The target is the cysteine-rich protein YhjQ from an unclassified Variovorax, possibly a single domain of it. The binding site is mostly helical, with leucine, methionine and valine side chains lying among charged and polar ones. The binder is a 70-residue minibinder.

Target sequence: MQDAIKACLDCHSMCLRMAMGYCLERGGRHVEQKHLRLMLNCAELCQTSANFMLSDSPLHGRVCLICAEACEACAKSCEQVGDMRECVEECQRCAKSCRTMT

Starting binder: DDEDEEDDERTRRVSQVADGVAELVIRIFPRYASLFEARVLELAAGLESEAKRERIARRFLRRYRRLAAQ

Folding the sequences together gives this model.
């Protein structure tokens, strides 16, 4: 559980920082609404998933499944936009960690 | 001249951000709205022309206040 909590908090930080920093600086495809939405969805779900695990919620497994799906969609979007390798890897790592909690 | 062209391109990128995704972030993701505001103002402050810095920041802040009040 604690490894998944750390993965979610790290992914939350990465997605939020990249969406509100790197992506805004790059412009173009990095700020397409479809892409930015997936990054912010991922950031919100990762923070929420970590909080459900930290609070010992009986719903944490279901929340982690949805979080894993959001991370996977975000990773695919980052791959398609390009020049976001660190974010792709972080989202993929987080998705794997979340799926161990389901 | 080369510096002017680069500053014009940066200005276009800042405008794209300020105009293109403001509704998404400010209305749909309000918990990140103040971070978005700070980031856009920082990008605008990085423009070399004082006139461009002031114009872009003023236009963006009018839009931000309007969207945040909705």
């Amino acid at each position: 559980m604690q490894d998944a909590i750390k993965a979610c908090l790290d992914c939350h930080s990465m997605c939020l920082r990249m969406a509100m920093g790197y992506c805004l600086e790059r412009g173009g495809r990095h700020v397409e609404q479809k892409h930015l939405r997936l990054m912010l969805n991922c950031a919100e779900l990762c923070q929420t998933s970590a909080n459900f695990m930290l609070s010992d919620s009986p719903l944490h497994g279901r929340v982690c499944l949805i979080c894993a799906e959001a991370c996977e969609a975000c990773a695919k979007s980052c791959e398609q936009v390009g020049d976001m390798r660190e974010c792709v890897e972080e989202c993929q790592r987080c998705a794997k960690s979340c799926r161990t909690m389901t | 001249d080369d510096e002017d062209e680069e500053d014009d391109e940066r200005t276009r990128r800042v405008s794209q951000v300020a105009d293109g995704v403001a509704e998404l972030v400010i209305r749909i993701f309000p918990r990140y709205a103040s971070l978005f505001e700070a980031r856009v103002l920082e990008l605008a402050a990085g423009l070399e022309s004082e006139a461009k810095r002031e114009r872009i920041a003023r236009r963006f802040l009018r839009r931000y206040r309007r969207l945040a009040a909705q």

Every structure and outcome here is computed from a model of the interface, not measured. Each variant is made from the current lead, the best design so far, and compared with it. All changes are to the binder.

## Variant 1: position 28

Binder Ile28, in helix 1, has no steady contact with the target. Is I28S predicted to undermine what the starting design does well?

Result: No, it builds on it, and this variant becomes the current lead. Ser28 also stays clear of the target, but binder Val25 now meets target Met20, and binder Tyr32 reaches target Ala43. The smaller side chain may let its neighbours settle closer.

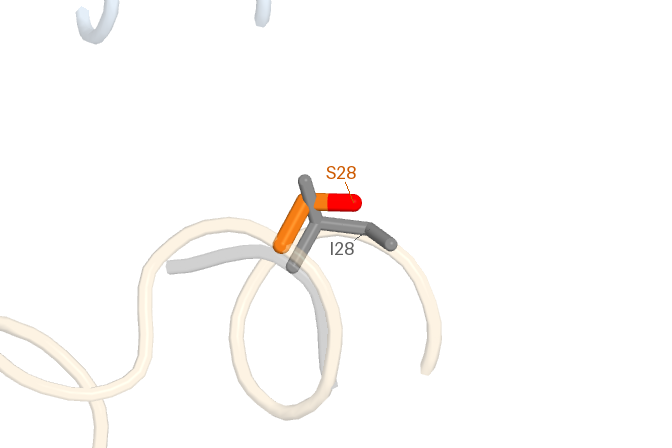
I28S, with the old side chain gray and the new one orange; target residues, blue in other close-ups, are too distant to be drawn. Throughout, dashed lines are the polar contacts of just the one model drawn; some don't hold up in repeat predictions, and the text doesn't count them.

## Variant 2: positions 16, 24 and 43

In binder helix 1, Gln16 hydrogen-bonds to the backbone of target Gly28 and touches target Val31, while Leu24 lies against target Gln33 and Arg37. Binder Leu43, in helix 2, covers target Leu24 and Glu25. Does the model favour or disfavour complex formation with Q16N+L24I+L43I?

Result: Strongly disfavoured. Binder Asn16 loses hold of the target and Ile24 keeps only target Arg37, while binder Ile43 retains the leucine's partners. Asparagine may be too short to reach the target's loop, though no change is tested alone.

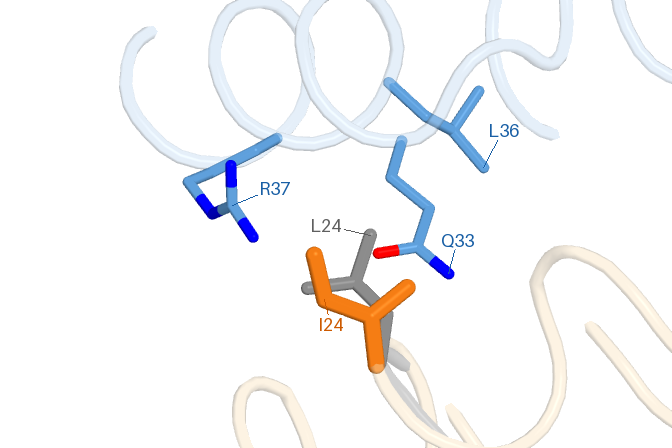
L24I beside target Gln33, Leu36 and Arg37.

## Variant 3: positions 17, 24 and 36

Binder Val17, in helix 1, touches target Leu24 and Val31. Binder Leu24 meets target Gln33 and Arg37, and binder Phe36, in helix 2, rests on target Met20 and Leu24. Is V17I+L24M+F36L likely to hurt the modelled interaction?

Result: Yes, badly. Binder Met24 adds target Leu36, but binder Ile17 and Leu36 both lose target Leu24, and binder Gln16 lets go of the target. The reshaped side chains may shift how helix 1 sits.

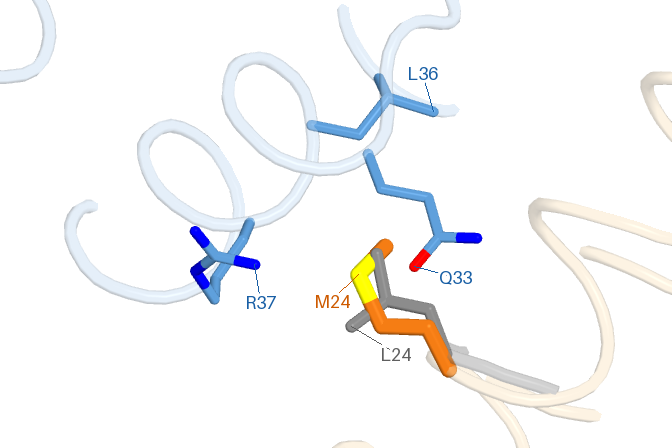
L24M beside target Gln33, Leu36 and Arg37.

## Variant 4: position 29

Binder Phe29, in the loop between helices 1 and 2, spreads across target Arg37, Leu40, Asn41 and Glu44. Would F29I undermine the current lead's predicted binding?

Result: Yes, severely. Binder Ile29 reaches only target Leu40, and binder Val25 leaves target Met20. Isoleucine is still hydrophobic, so the likely problem is shape: a compact, branched side chain cannot cover as much surface as a flat ring.

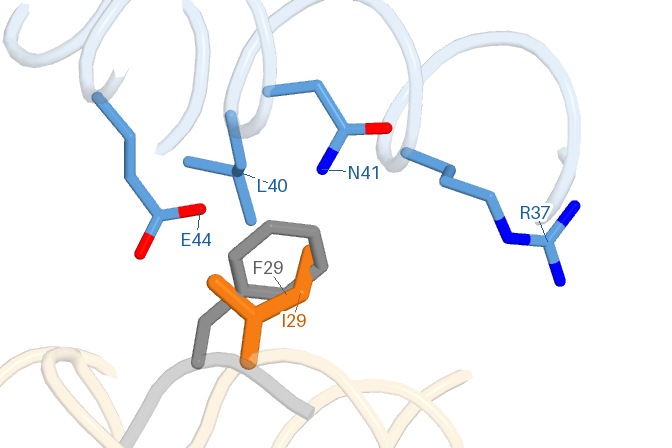
F29I with target Arg37, Leu40, Asn41 and Glu44.

## Variant 5: position 25

Binder Val25, in helix 1, touches target Met20. Is the predicted complex favoured or disfavoured by V25W?

Result: Heavily disfavoured. Trp25 reaches target Ala19, Met20 and Leu40, but helix 2 of the binder gives ground: Tyr32 loses target Ala43, Leu35 loses target Leu16, and Phe36 loses target Met20. The bulky ring probably gains its contacts by crowding out its neighbours.

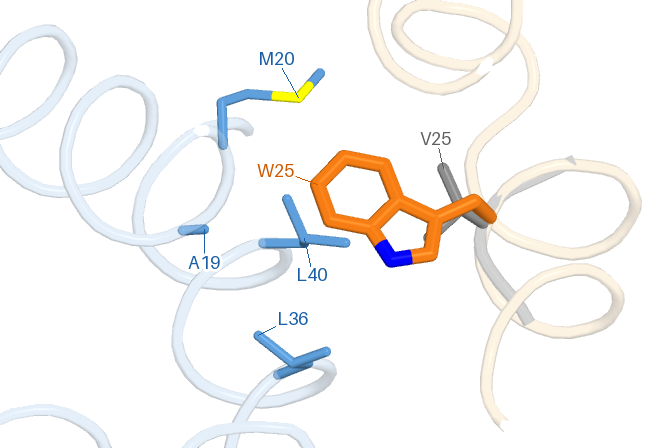
V25W among target Ala19, Met20, Leu36 and Leu40.

## Variant 6: positions 17, 20 and 21

Along helix 1, binder Val17 touches target Leu24 and Val31, the backbone of binder Gly20 hydrogen-bonds to target Gln33, and binder Val21 meets target Leu36. Should we expect V17I+G20Q+V21I to hurt the interaction?

Result: Yes, it likely does. The backbone hydrogen bond survives, and target Val31 passes from binder position 17 to Ile21. The contacts do not clearly explain the decline, though this stretch may have little room for larger side chains.

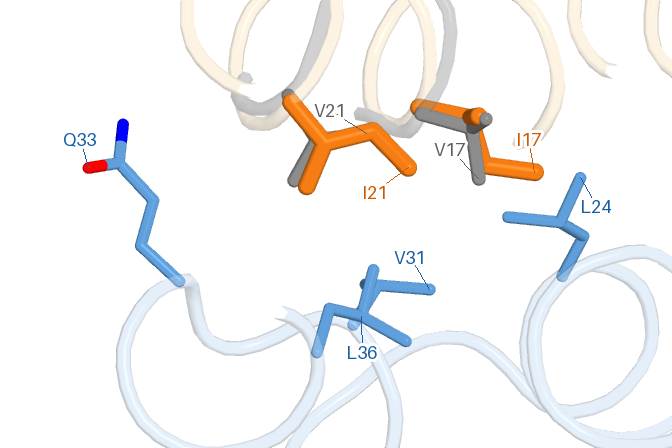
V21I and V17I near target Leu24, Val31, Gln33 and Leu36.

## Variant 7: positions 29, 31 and 35

Binder Phe29 covers target Arg37, Leu40, Asn41 and Glu44. In helix 2, binder Arg31 forms a salt bridge with target Glu44, and binder Leu35 lies against target Leu16 and Met20. Does F29Y+R31A+L35E undermine the current lead in the model?

Result: Yes, it does. Binder Tyr29 keeps a similar footprint and hydrogen-bonds to target Asn41 and the backbone of target Arg37. However, the salt bridge disappears, and binder Glu35 loses target Leu16. Removing a charge pair and placing a carboxylate on a hydrophobic patch may outweigh anything the tyrosine offers.

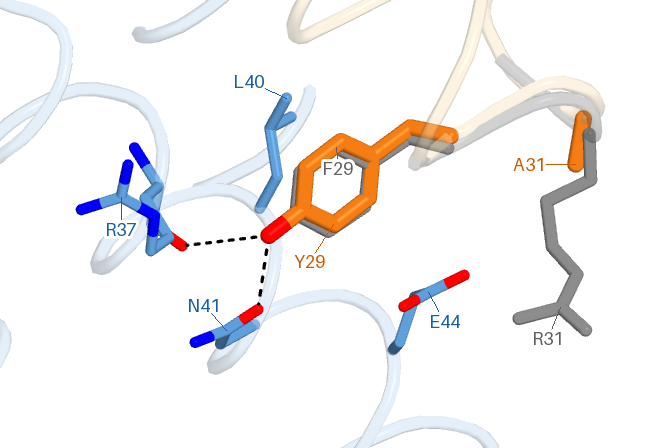
F29Y and R31A with target Arg37, Leu40, Asn41 and Glu44.

## Variant 8: position 43

Binder Leu43 sits against target Leu24 and Glu25. Do the predictions favour or disfavour complex formation with L43W?

Result: Disfavoured, by a wide margin. Trp43 keeps the same partners, but over on helix 1, binder Gln16 loses target Gly28 and Val31. The larger ring may push the binder away from the target's loop.

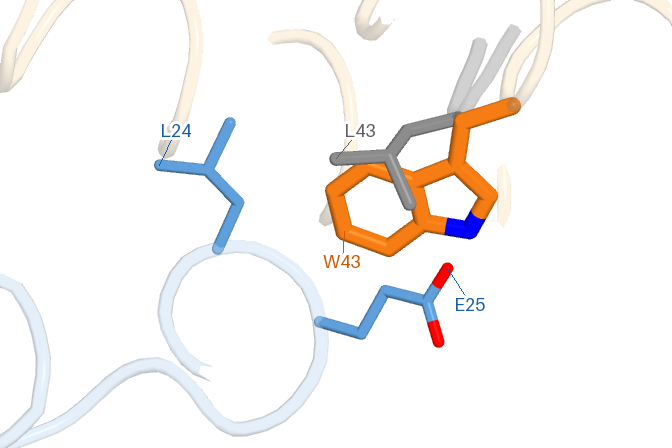
L43W against target Leu24 and Glu25.

## Variant 9: positions 35, 36 and 39

On binder helix 2, Leu35 touches target Leu16 and Met20, and Phe36 touches target Met20 and Leu24. Binder Arg39 lies along target Met20, hydrogen-bonds to its backbone and forms a salt bridge with target Glu25. Is L35Y+F36Y+R39Y likely to hurt predicted binding?

Result: Yes, a great deal. Binder Tyr35 and Tyr36 keep the old partners. Binder Tyr39 touches target Gly21, Leu24 and Glu25, but without arginine's polar bonds, and helix 1 loses its hydrogen bonds to target Gly28 and Gln33. Lost charge pairing and added bulk could both contribute.

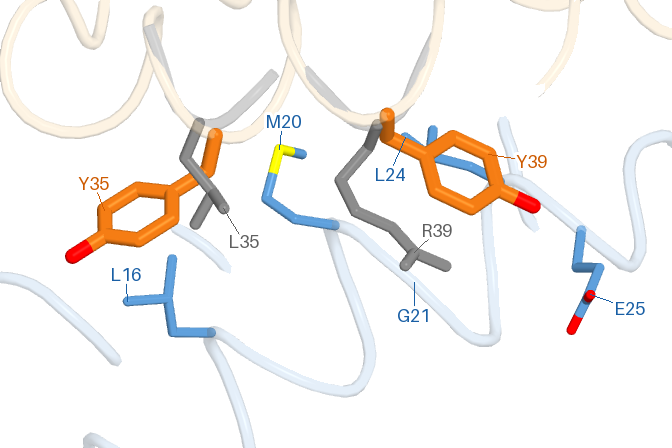
R39Y and L35Y with target Leu16, Met20, Gly21, Leu24 and Glu25.

## Variant 10: position 29

The ring of binder Phe29 spans target Arg37, Leu40, Asn41 and Glu44. Would F29M undermine the modelled interface?

Result: Yes, substantially. Binder Met29 keeps target Arg37 and Leu40 but misses Asn41 and Glu44. Binder Val25 also leaves target Met20. A flexible chain seems no better a substitute for the broad ring than a branched one.

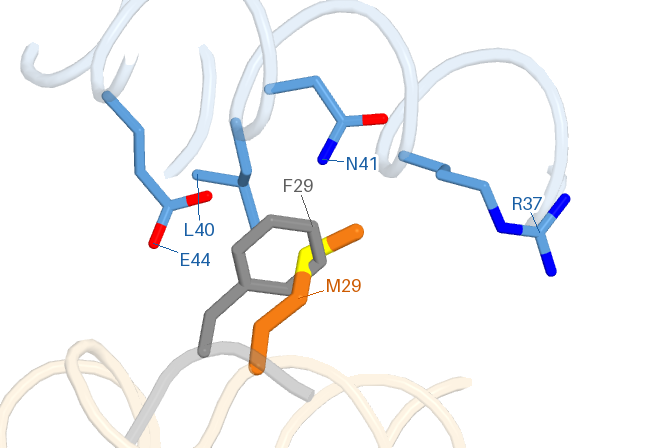
F29M with target Arg37, Leu40, Asn41 and Glu44.

## Variant 11: position 20

Binder Gly20 has no side chain and bonds to target Gln33 through its backbone. Is complex formation expected to be favoured or disfavoured by G20L?

Result: Disfavoured. Leu20 touches target Val31, Gln33 and Leu36, but the backbone hydrogen bond goes. Binder Gln16 loses its partners, and binder Val21 loses target Leu36. Together with the variant carrying G20Q, this suggests that glycine allows a useful close approach.

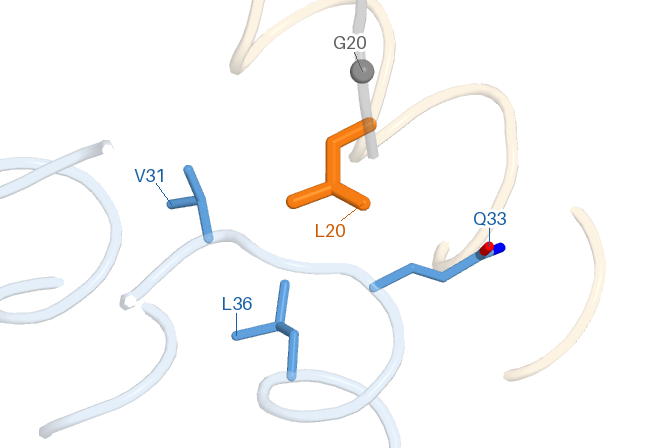
G20L beside target Val31, Gln33 and Leu36.

## Variant 12: positions 13, 22 and 51

Binder Arg13, in helix 1, only grazes target Glu25 and Arg26. Binder Ala22, in the same helix, and Ala51, in helix 3, have no steady target partner. Is R13I+A22P+A51E predicted to hurt the interaction?

Result: No, it should help, and this variant becomes the current lead. Binder Ile13 settles against target Arg26, and binder Leu24 gains target Leu36, while Pro22 and Glu51 stay off the target. Isoleucine may remove repulsion between the arginines, but proline could also reshape helix 1, so the credit cannot be assigned.

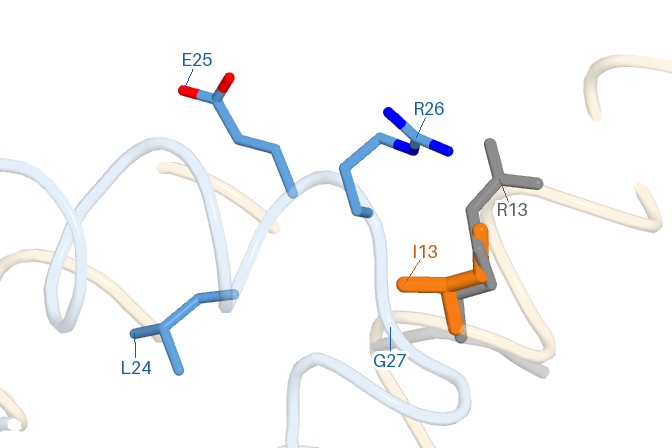
R13I near target Leu24, Glu25, Arg26 and Gly27.

## Variant 13: positions 25, 35 and 36

Binder Val25, Leu35 and Phe36 all touch target Met20. Leu35 also reaches target Leu16, and Phe36 reaches target Leu24. Does V25I+L35M+F36V undermine the current lead's predicted binding?

Result: No, it roughly keeps pace, and the current lead stays. Binder Met35 retains its partners, Val36 keeps only target Met20, and binder Ile25 just brushes target Leu40. Meanwhile binder Val21 picks up target Leu24 and Val31, and binder Tyr32 picks up target Met20. Hydrophobic neighbours appear able to cover for one another here.

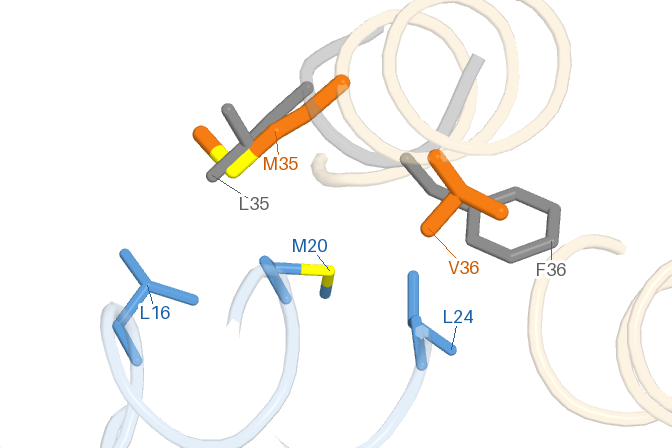
L35M and F36V with target Leu16, Met20 and Leu24.

## Variant 14: positions 29, 39 and 43

Binder Phe29 covers the patch around target Leu40. Binder Arg39 bonds to target Glu25 and the Met20 backbone, and binder Leu43 touches target Leu24 and Glu25. Does the model favour or disfavour a complex with F29V+R39E+L43V?

Result: Strongly disfavoured. The prediction gives no reliable binding position, so new contacts cannot be read. Plausibly, the missing ring and a negative charge facing target Glu25 both do harm.

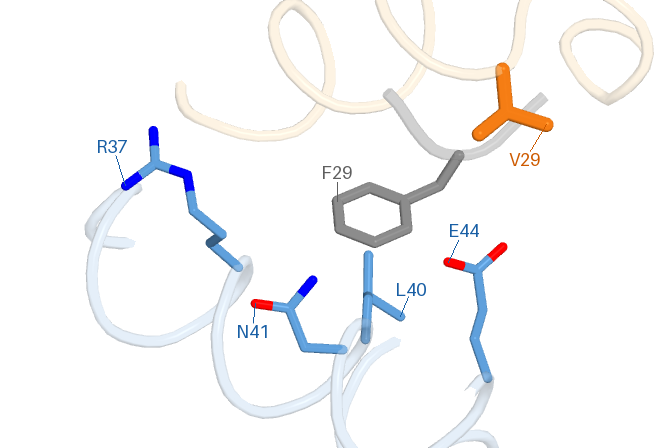
F29V, laid onto the earlier design's pose, with target Arg37, Leu40, Asn41 and Glu44.

## Variant 15: position 57

Binder Ala57, in helix 3, makes no steady contact with the target. Is A57R likely to hurt the computed interaction?

Result: No, it probably stays about the same, and the current lead is kept. Arg57 finds no target partner either, presumably because it lies outside the interface.

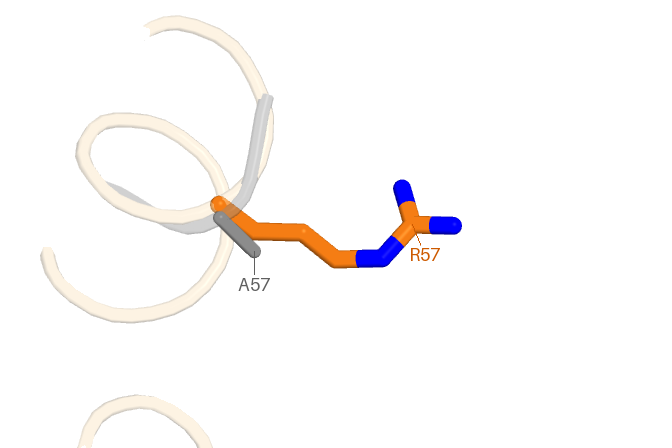
A57R, with no target residue near enough to be drawn.

## Variant 16: positions 25, 39 and 43

Binder Val25 touches target Met20, binder Arg39 bonds to the Met20 backbone and Glu25, and binder Leu43 covers target Leu24 and Glu25. Is V25Y+R39V+L43Y expected to undermine this arrangement?

Result: Yes, severely, and the model cannot place the binder with confidence. The variant removes the arginine and puts large rings where tryptophan fared poorly, so any of these changes could be responsible.

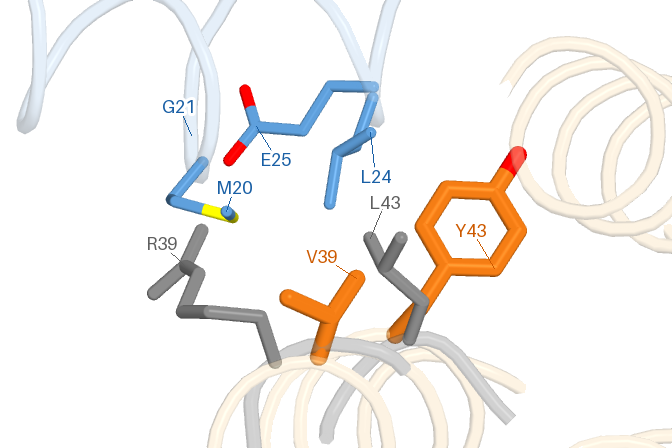
L43Y and R39V, laid onto the earlier design's pose, with target Met20, Gly21, Leu24 and Glu25.

## Variant 17: positions 24, 25 and 29

Binder Leu24 meets target Gln33, Leu36 and Arg37, binder Val25 meets target Met20, and binder Phe29 spans target Arg37, Leu40, Asn41 and Glu44. Is the predicted complex favoured or disfavoured by L24F+V25F+F29P?

Result: Greatly disfavoured. Binder Phe24 and Phe25 keep their partners and both lie against target Leu36 and Leu40, but binder Pro29 merely skims target Glu44. Binder Ile13 also loses target Arg26. Rings on helix 1 apparently do not make up for the one removed from the loop, and may add crowding.

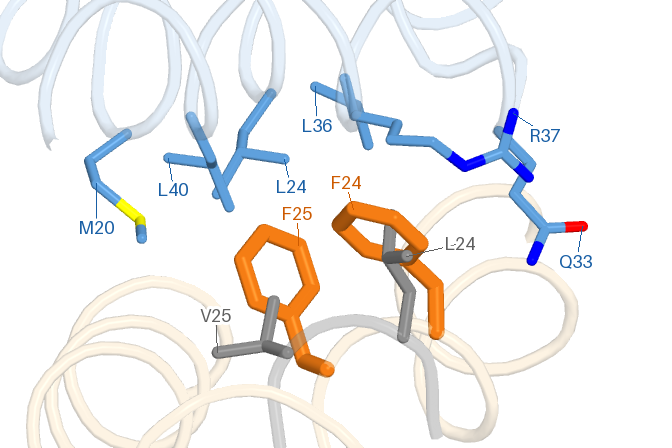
L24F and V25F with target Met20, Leu24, Gln33, Leu36, Arg37 and Leu40.

## Variant 18: positions 11, 24 and 29

Binder Thr11, in helix 1, has no steady target contact. Binder Leu24 touches target Gln33, Leu36 and Arg37, and binder Phe29 covers the patch around target Leu40. Should we expect T11V+L24F+F29N to hurt the interaction?

Result: Yes, badly, and no dependable complex is predicted. A small polar residue replacing Phe29 is a likely cause, although the other changes may contribute.

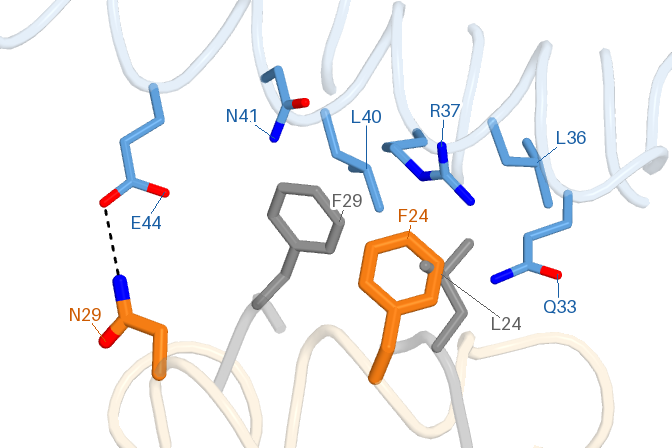
L24F and F29N with target Gln33, Leu36, Arg37, Leu40, Asn41 and Glu44.

## Variant 19: positions 16, 17 and 29

Binder Gln16 holds target Gly28 and Val31, binder Val17 touches target Leu24 and Val31, and binder Phe29 lies over target Leu40 and its neighbours. Does Q16E+V17S+F29H undermine the current lead in the predictions?

Result: Yes, severely, leaving the binder's placement uncertain. Glutamate normally cannot donate a hydrogen bond as glutamine does, serine gives up hydrophobic surface, and histidine is smaller and more polar than phenylalanine. Any of these could matter.

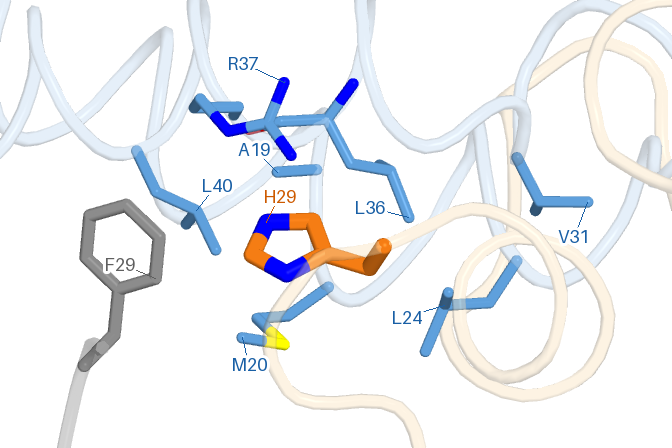
F29H, laid onto the earlier design's pose, with target Ala19, Met20, Leu24, Val31, Leu36, Arg37 and Leu40.

## What this target wants

The best design is variant 12, which carries I28S together with R13I+A22P+A51E. It is predicted to be far better than the starting binder, with a confidently modelled interface.

Final binder: DDEDEEDDERTRIVSQVADGVPELVIRSFPRYASLFEARVLELAAGLESEEKRERIARRFLRRYRRLAAQ

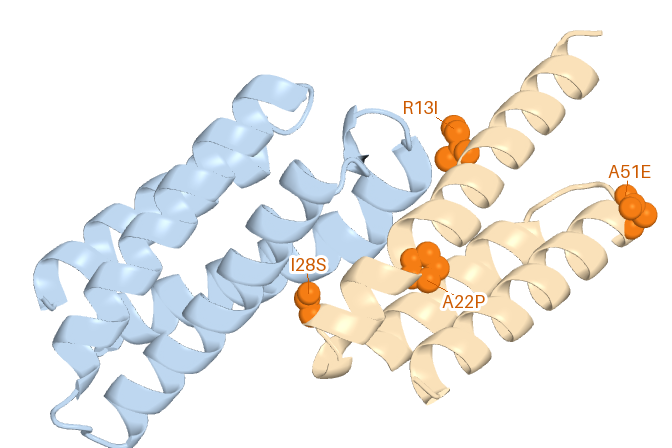
The final complex, with the target pale blue, the binder pale orange and the side chains that differ from the start shown as orange spheres.

The predictions favour a broad aromatic ring at binder position 29, lying across target Arg37, Leu40, Asn41 and Glu44. Isoleucine and methionine each fall far short of phenylalanine, while tyrosine is never tested alone.

They also favour a hydrophobic face over target Leu16, Met20, Leu24, Val31, Leu36 and Leu40, supplied by binder Val17, Val21, Leu24, Val25, Tyr32, Leu35, Phe36 and Leu43. Modest hydrophobic swaps at positions 25, 35 and 36 are tolerated together.

Around that face, the favoured design pairs binder Arg31 with target Glu44 and binder Arg39 with target Glu25, although neither arginine is changed alone. It keeps binder Gln16 bonded to the backbone of target Gly28, places binder Ile13 against target Arg26, and has small residues at binder positions 20 and 28.

The predictions argue against large rings at binder positions 25 and 43, added bulk at position 20, and losing the ring at 29 or the charge pairs. A larger side chain can touch more of this target and still give a poorer modelled interface, probably by displacing its neighbours.